# Antibody recognition of a stingless bee peptidyl-tRNA hydrolase

The target is a peptidyl-tRNA hydrolase sequence from Meliponini, the stingless bees, and may represent one domain of the protein. Its binding site combines helices and adjoining loops, with glutamates lying among aromatic and aliphatic side chains. The binder is an antibody Fv, numbered sequentially along each chain.

Target sequence: MKYRNKNQCGERKSNKSINPLINRRQPDPLQYVFYAILNTDLQMNQGIAAANIAIALMFLYNKLETNNVKCQYIDCWKRNGQRIIILKGYDHKHLKYLQEEVKFLALGTYVVRNKWNRNGTIKVLAVFGQKEYLQEVFEGLSYLR

Starting antibody: VH: EVQLVESGGGLVQPGGSLRLSCAASEFTSGNDRYSWVRQAPGKGLEWVSVIYPSGSTDYADSVKGRFTISRDSSKNTLYLQMNSLRAEDTAVYYCARRDGIFAFVYWGQGTLVTVSS VL: DIQMTQPPSPLFASVGDRVTITCRASQSIGKLLAWYQQKPGKAPKLLIYKASTLQSGVPSRFSGSGSETEFTLTISSLQPDDFATYYCQQSIMLPHTFGQGTKVEIK

Computed backbone of the complex, before any changes:
């Protein structure tokens, strides 16, 4: 069984930013966040929507937690408020667009589809990463009520 | 500073083909999203196509199946292959780059494509 | 597709005027709106992104406001260099759609 190194959250092994778009101004403590973007065009009822959001987040969490490198970011998320933000997406094309836009900013993504293959309509897009980078992509979206 | 220079425009007959090129001074980051945006004479701007850092592409419905966006990173060059050209494809074609989701930050000066008999 | 609507062109103004140009989206786009300036024979130039953020190198007389479906570009004191066509553009989804443009002309 491999021992996992539990580094201090908000403290990196260097002072370098993880995302090169971030200026070297006074850094805020690192905040990791899960986003879940719901395809509202599918008009899922409240319970089905909640279940699909949970599935997307659970699978993304497991994918990252079992990764030898990325599990350290999950450890930081656990210690720093366990932030989850749930937003409305317009439709499948919008979620596919968002998936492409975050691909190089996120630490991980996961999609739940109405079918198990890549041709299925996206029901939920889950994204994990640093809030300040991901916030730039998602700030225009409405919260799920 | 990124510079974009389009070439390959010209006069072509309906049903013909043309390949546009866009030379970029640098492909400096993996976040670059390159697009073609066109402007018919005296008209507004129309997004045509995008290529993502991943290699994924997408197209406006009006050109889907006829146009193909591609790039050659070794040459810092973006391409637009235009087939089955129609009169309504007549426009100045701009190469543009988005940084992230926000806006087209860098634009070339455009190359004119005229489709007429 | 999201339709972006700008008021009829042209808009006549004099140097020194406060000029406002409006843009309406057919559905909510949050703050994912950009403003471009274009002069005849030239490529568009980005002025404002995220509805209100001024692009580097753009004069401070330009400002943007709005959210959801209604947005404005404001030029606080029109300069001779500001006679041009202005386009809004939504960036929330593909296809990225532009308004039809608002031309600012000398009165």
């Amino acid at each position: 069984m491999k021992y996992r190194n539990k580094n201090q959250c908000g403290e990196r092994k260097s002072n370098k930013s993880i995302n090169p778009l971030i200026n070297r101004r006074q850094p805020d403590p690192l905040q990791y966040v899960f986003y879940a973007i719901l395809n509202t065009d599918l008009q899922m009822n409240q319970g089905i929507a909640a279940a699909n959001i949970a599935i997307a987040l659970m699978f993304l969490y497991n994918k990252l937690e079992t990764n030898n490198v990325k599990c350290q970011y999950i450890d930081c998320w656990k210690r720093n408020g366990q932030r989850i933000i749930i937003l409305k997406g317009y439709d499948h094309k919008h979620l596919k667009y968002l998936q492409e836009e975050v691909k190089f900013l996120a630490l991980g993504t996961y999609v739940v589809r109405n079918k198990w293959n890549r041709n299925g309509t996206i029901k939920v897009l889950a994204v994990f990463g640093q809030k300040e980078y991901l916030q730039e992509v998602f700030e225009g979206l409405s919260y799920l009520r | 500073e990124v510079q974009l220079v389009e070439s390959g425009g010209g006069l072509v007959q309906p049903g013909g083909s043309l390949r546009l090129s866009c030379a970029a001074s640098e492909f400096t980051s993996g976040n670059d999203r390159y697009s073609w945006v066109r402007q018919a004479p005296g008209k507004g701007l129309e997004w045509v196509s995008v290529i993502y850092p991943s290699g994924s592409t997408d197209y406006a419905d009006s050109v889907k199946g006829r146009f193909t966006i591609s790039r050659d990173s070794s040459k810092n060059t973006l391409y637009l292959q235009m087939n089955s050209l129609r009169a309504e494809d007549t426009a100045v074609y701009y190469c543009a780059r988005r940084d992230g989701i926000f806006a087209f930050v860098y634009w070339g000066q455009g190359t004119l494509v005229t489709v007429s008999s | 597709d999201i339709q972006m609507t700008q008021p009829p062109s042209p808009l006549f103004a004099s140097v020194g005027d406060r000029v406002t140009i409006t843009c309406r989206a057919s559905q909510s786009i949050g703050k994912l709106l950009a403003w471009y300036q274009q002069k005849p024979g030239k490529a568009p130039k980005l002025l404002i992104y995220k509805a209100s953020t001024l692009q580097s190198g753009v004069p401070s007389r330009f400002s943007g406001s709005g959210s959801e479906t209604e947005f404005t570009l404001t030029i606080s004191s029109l300069q001779p260099d500001d006679f041009a066509t202005y386009y809004c553009q939504q960036s929330i989804m593909l296809p990225h759609t532009f308004g039809q443009g608002t031309k600012v002309e000398i009165k």

All structures and binding outcomes here come from computation, not experiment. Each candidate is made from, and compared with, the best design so far, called the template.

In the starting model, the heavy chain faces target E100, E101, K103 and F104, with its third complementarity-determining region (CDR-H3) reaching Y97, E136 and V137. The light chain meets target Y90, H94, Y97, E136, G140 and L141.

## Candidate 1

With heavy-chain R33N/S54T and light-chain L32M, the antibody is predicted to bind more weakly. Heavy-chain R33 forms a salt bridge with target E101 and hydrogen-bonds to its backbone, whereas the shorter, neutral asparagine hardly reaches it. Heavy-chain T54 stays against target K103 but loses the serine's hydrogen bond to E100 and its contact with F104. Light-chain M32 rests on target G140 as leucine does. The lost charge pair is a plausible cause, although no mutation is tested alone.

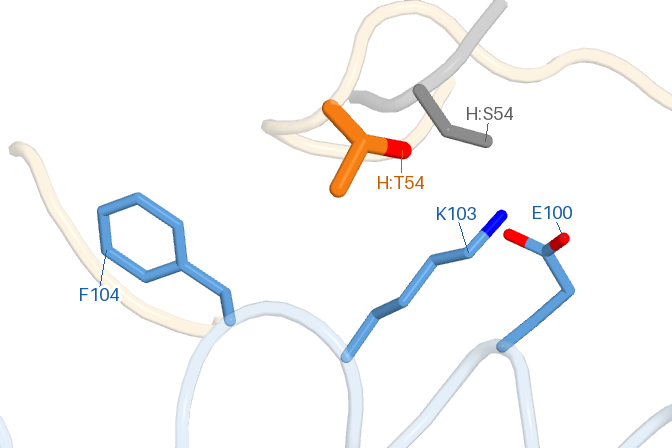
Heavy-chain S54T is shown with target E100, K103 and F104, with the old side chain gray, the new one orange and target residues blue. Dashes in these pictures mark polar contacts in a single prediction; the description keeps to bonds found in a majority of the models.

## Candidate 2

Heavy-chain S56T/I101L leaves predicted binding essentially unchanged. Threonine preserves the serine's hydrogen bond to target E100 and adds some packing, while leucine lies against target E101 and V137 just as isoleucine does. These conservative mutations preserve the local chemistry, and the template stays.

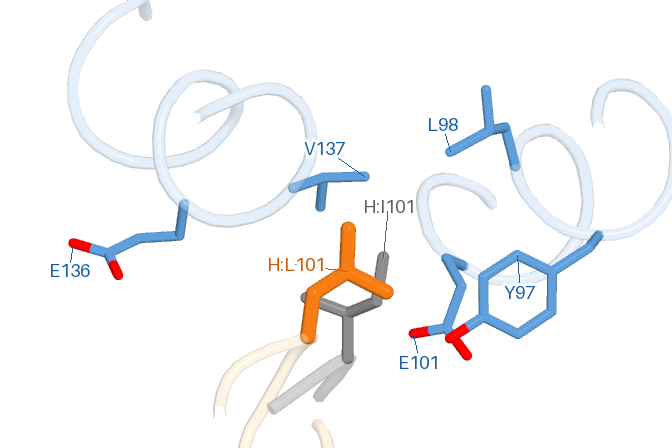
Heavy-chain I101L is shown with target Y97, L98, E101, E136 and V137.

## Candidate 3

Heavy-chain I101V/F102M with light-chain L94Y gives a poorer predicted binder. In the template, heavy-chain I101 covers target E101 and V137, and its neighbor F102 leans on E136. Neither the smaller valine nor the flexible methionine keeps a stable contact. Light-chain Y94 still meets target Y97, so the loss of CDR-H3 packing is the likelier explanation.

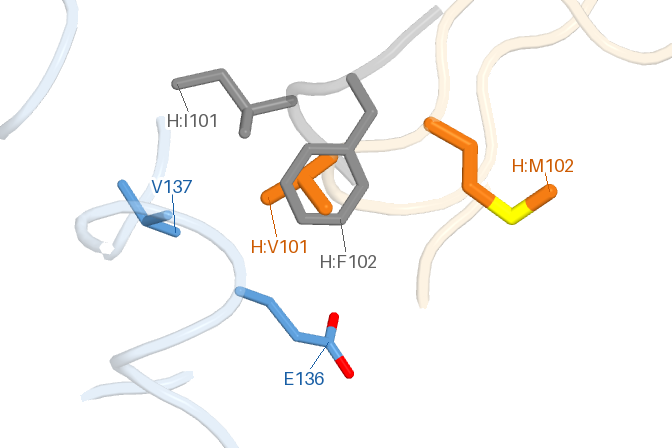
Heavy-chain I101V/F102M is shown with target E136 and V137, with the old binder laid onto the new pose.

## Candidate 4

Combining heavy-chain S54R with light-chain Q27S makes no appreciable difference to the prediction. The arginine gives up the serine's contacts with target E100 and F104 but hydrogen-bonds to the backbone of K103. Light-chain S27 keeps the hydrogen bond to target Y90 without glutamine's packing, and heavy-chain R98 loses its bond to target Y97. The hydrogen bond from heavy-chain S54 thus appears replaceable. Neither mutation is kept.

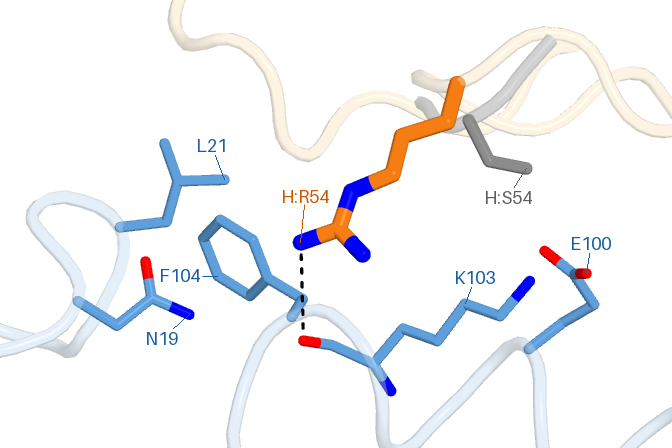
Heavy-chain S54R is shown with target N19, L21, E100, K103 and F104.

## Candidate 5

The candidate carrying heavy-chain S54T/F102Y and light-chain K50Y comes out far behind in the prediction. Its placement on the target is too uncertain for new contacts to be read. In the template, heavy-chain S54 bonds to target E100, while heavy-chain F102 packs against target E136 and light-chain K50 forms a salt bridge with it. Removing that charge while altering the ring nearby may disrupt recognition of E136, but the individual effects are unresolved.

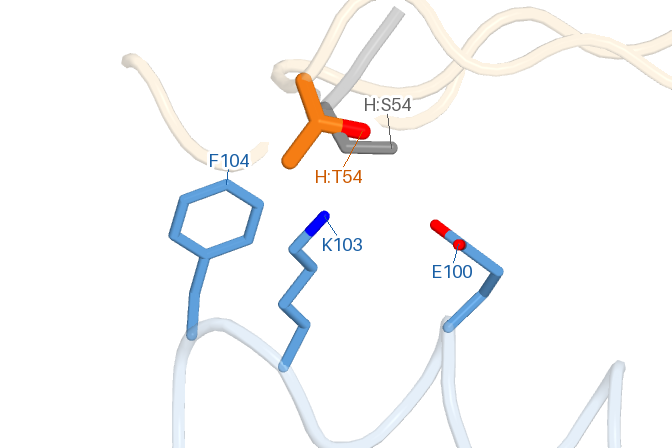
Heavy-chain S54T is shown with target E100, K103 and F104, with the variant laid onto the template's pose.

## Candidate 6

Heavy-chain G100R comes out level with the template in the prediction. The glycine only grazes target E101, and the arginine only grazes N19 and E136, while heavy-chain I101 slips off target V137. A positive charge near an acidic surface seems to offer little unless it actually pairs with a carboxylate. The glycine is retained.

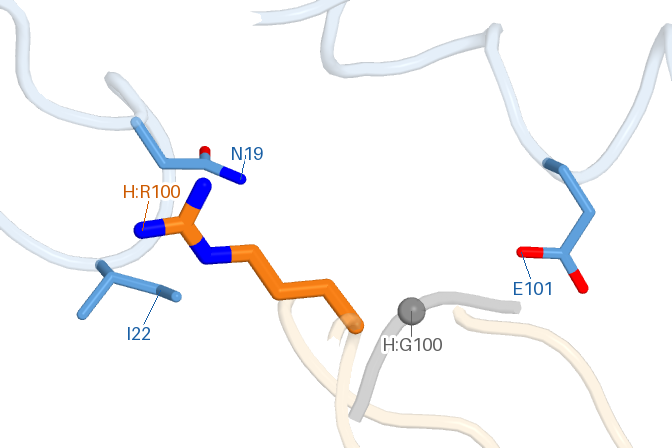
Heavy-chain G100R is shown with target N19, I22 and E101.

## Candidate 7

Heavy-chain S54E together with light-chain L32F is predicted to bind more weakly. The glutamate gains a salt bridge to target K103, but puts a negative charge beside E100, where serine offers a hydrogen bond. Light-chain F32 extends from target G140 onto L141, while light-chain I92 shifts from L141 to Y90, and light-chain Q27 and M93 stop packing on Y90. Either charge repulsion or this rearrangement could outweigh the new salt bridge.

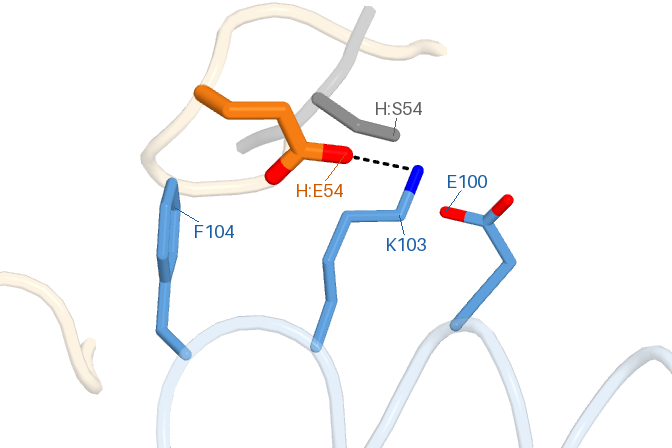
Heavy-chain S54E is shown with target E100, K103 and F104.

## Candidate 8

Light-chain K31W/M93I yields a much poorer predicted binder. No reliable binding orientation emerges. In the template, light-chain K31 has no lasting target contact, whereas M93 lies against target Y90 and H94. A β-branched isoleucine may fit those rings less well than pliable methionine, or the bulky tryptophan may disturb CDR-L1. The contacts cannot distinguish these possibilities.

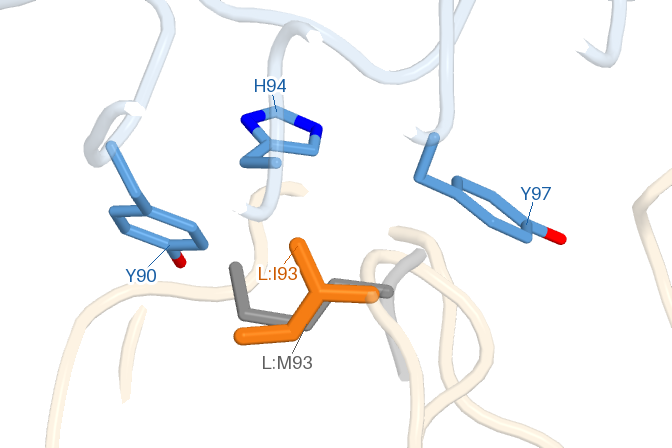
Light-chain M93I is shown with target Y90, H94 and Y97.

## Candidate 9

With heavy-chain I101P, predicted binding holds about steady. Proline keeps the isoleucine's contact with target V137 but no longer packs on E101. Since leucine is also accepted, this position appears to tolerate different nonpolar shapes, and the setback in candidate 3 cannot simply be blamed on a smaller side chain. The template is unchanged.

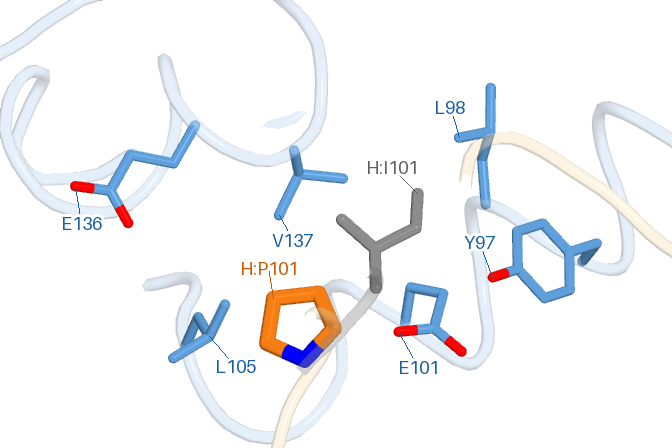
Heavy-chain I101P is shown with target Y97, L98, E101, L105, E136 and V137.

## Candidate 10

Light-chain G30N/S91L is neither a better nor a poorer predicted binder. The asparagine packs on target G140 and hydrogen-bonds to its backbone, which glycine scarcely approaches. Meanwhile, light-chain L91 loses the backbone hydrogen bond that S91 makes to target Y97, though light-chain H96 gains a bond to that tyrosine. Light-chain I92 also leaves target L141 for Y90. Gains and losses may cancel, and both mutations are dropped.

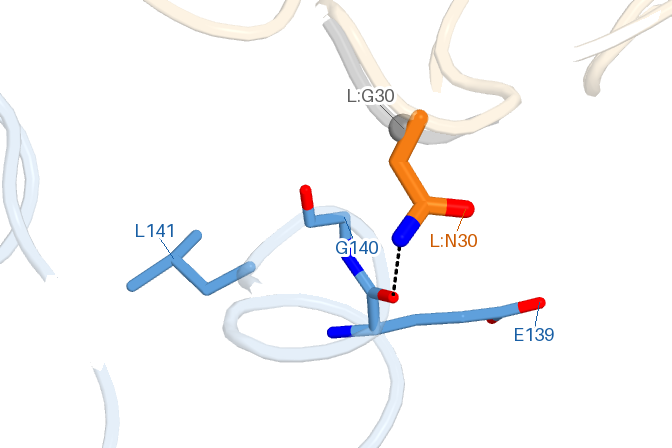
Light-chain G30N is shown with target E139, G140 and L141.

## Candidate 11

The single mutation light-chain I92F is predicted to bind more tightly. Isoleucine packs only on target L141, whereas phenylalanine spans Y90, H94, G140 and L141. Its broad ring probably fills the space between the target's aromatic residues and the nearby loop more completely. Light-chain K31 also settles against target E139, and the gain comes despite heavy-chain R98 losing its hydrogen bond to target Y97. This candidate becomes the template.

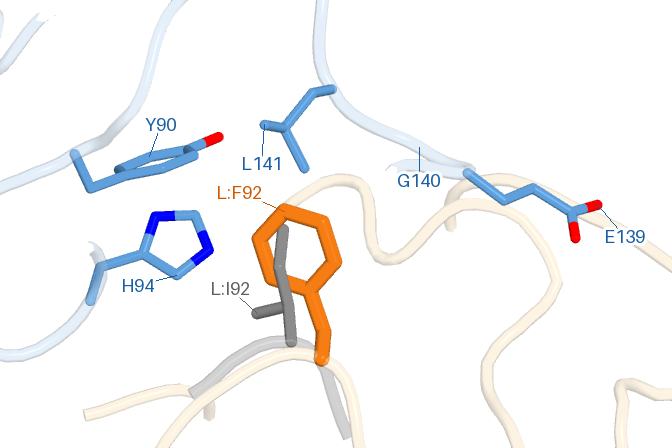
Light-chain I92F is shown with target Y90, H94, E139, G140 and L141.

## Candidate 12

Adding heavy-chain N31H and light-chain L32K produces a better predicted binder. Heavy-chain H31 packs on target F104, as the asparagine does in this template. Light-chain L32 merely brushes target E136, V137 and E139, but lysine hydrogen-bonds to their backbones and forms a salt bridge with E139. The light-chain K31 backbone also bonds to target E139.

Backbone carbonyls at the end of a helix suit an ammonium group, an interaction unavailable to the leucine, methionine or phenylalanine seen here earlier. The lysine is therefore the likely contributor, though it is not tested alone. Both mutations enter the template.

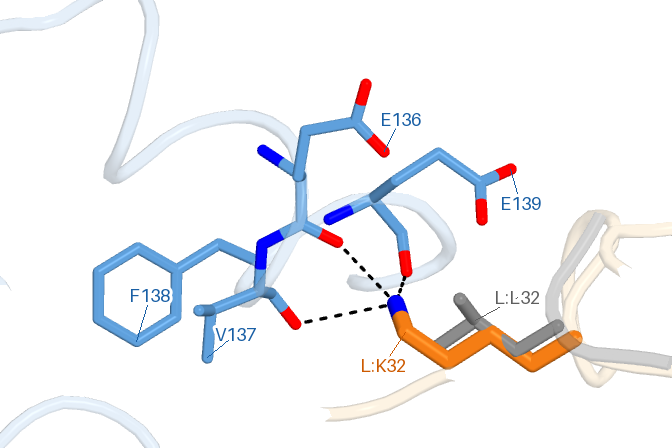
Light-chain L32K is shown with target E136, V137, F138 and E139.

## Candidate 13

Light-chain Q27Y has little effect on predicted binding. Tyrosine packs on target Y90 but lacks the glutamine's hydrogen bond. Light-chain F92 loses contact with Y90 while its backbone gains a bond to target H94. The extra ring seems to redistribute contacts without improving the fit, and glutamine remains.

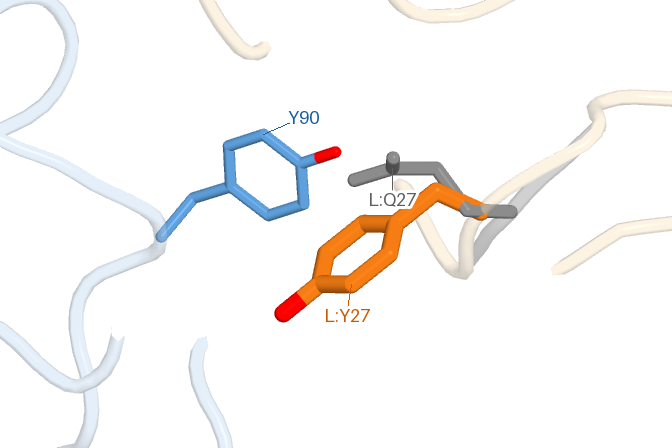
Light-chain Q27Y is shown with target Y90.

## Candidate 14

Heavy-chain H31N/Y52W with light-chain S91Y comes out ahead in the prediction. Heavy-chain Y52 packs on target E100, and the larger tryptophan reaches Y97 as well. Light-chain Y91 preserves the backbone hydrogen bond to target Y97. The restored heavy-chain N31 no longer holds against target F104, and light-chain Q27 loses its bond to target Y90. Wider coverage of Y97 is a reasonable explanation for the gain, but the mutations are not separated. All three are carried forward.

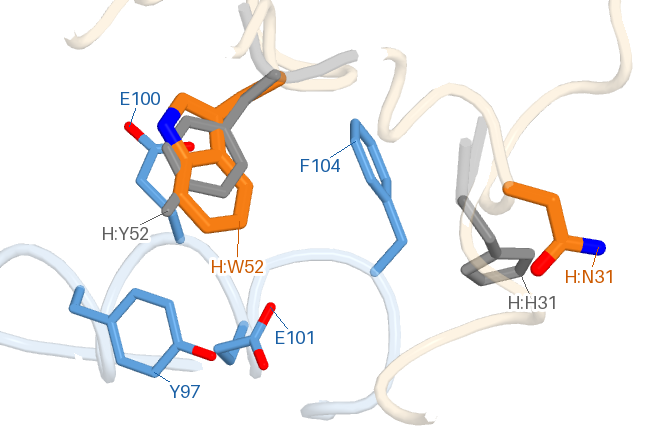
Heavy-chain Y52W/H31N is shown with target Y97, E100, E101 and F104.

## Candidate 15

For heavy-chain S56Y, the prediction is much the same as for the template. Serine here packs on target E100, and tyrosine extends to K96 too. Light-chain Q27 and H96 gain hydrogen bonds to target Y90 and Y97, respectively, but heavy-chain K64 comes near the like-charged target K93. Repulsion may offset the added contacts, and the mutation is not adopted.

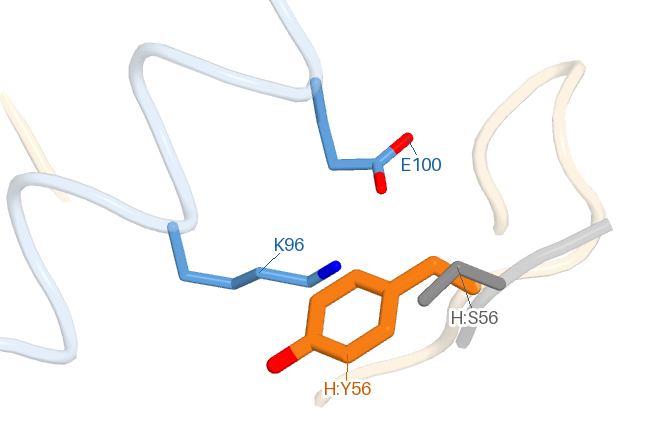
Heavy-chain S56Y is shown with target K96 and E100.

## The resulting antibody

Candidate 14 is the best design overall. It differs from the start by heavy-chain Y52W and light-chain L32K/S91Y/I92F, has a confidently modelled interface and is predicted to bind far more tightly.

Final antibody: VH: EVQLVESGGGLVQPGGSLRLSCAASEFTSGNDRYSWVRQAPGKGLEWVSVIWPSGSTDYADSVKGRFTISRDSSKNTLYLQMNSLRAEDTAVYYCARRDGIFAFVYWGQGTLVTVSS VL: DIQMTQPPSPLFASVGDRVTITCRASQSIGKKLAWYQQKPGKAPKLLIYKASTLQSGVPSRFSGSGSETEFTLTISSLQPDDFATYYCQQYFMLPHTFGQGTKVEIK

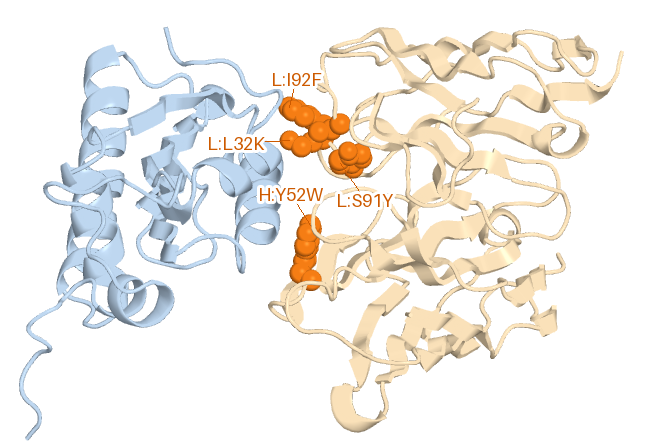
The whole final complex is shown with the target pale blue, the binder pale orange and the side chains that differ from the start as orange spheres.

## What the target asks of a binder

The predictions favor aromatic coverage of the target's rings. The clearest case is light-chain F92, bridging target Y90 and H94 to G140 and L141, with flexible light-chain M93 alongside. Heavy-chain W52 and light-chain L94 and H96 pack around target Y97, which also bonds to the backbone of light-chain Y91. Nonpolar heavy-chain I101 and F102 cover target E136 and V137, with some freedom of shape at the former position.

Positive charges are favored where they have definite partners: heavy-chain R33 and R98 at target E101, light-chain K50 at target E136, and light-chain K32 at the target backbone of E136, V137 and E139.

The predictions argue against removing these charges, stripping the CDR-H3 packing, placing an acid beside target E100 or making the light-chain K31W/M93I combination, although each warning rests on mutations made together. Extra bulk at light-chain position 27 or heavy-chain position 56, or an unpaired arginine at heavy-chain position 100, brings no predicted benefit.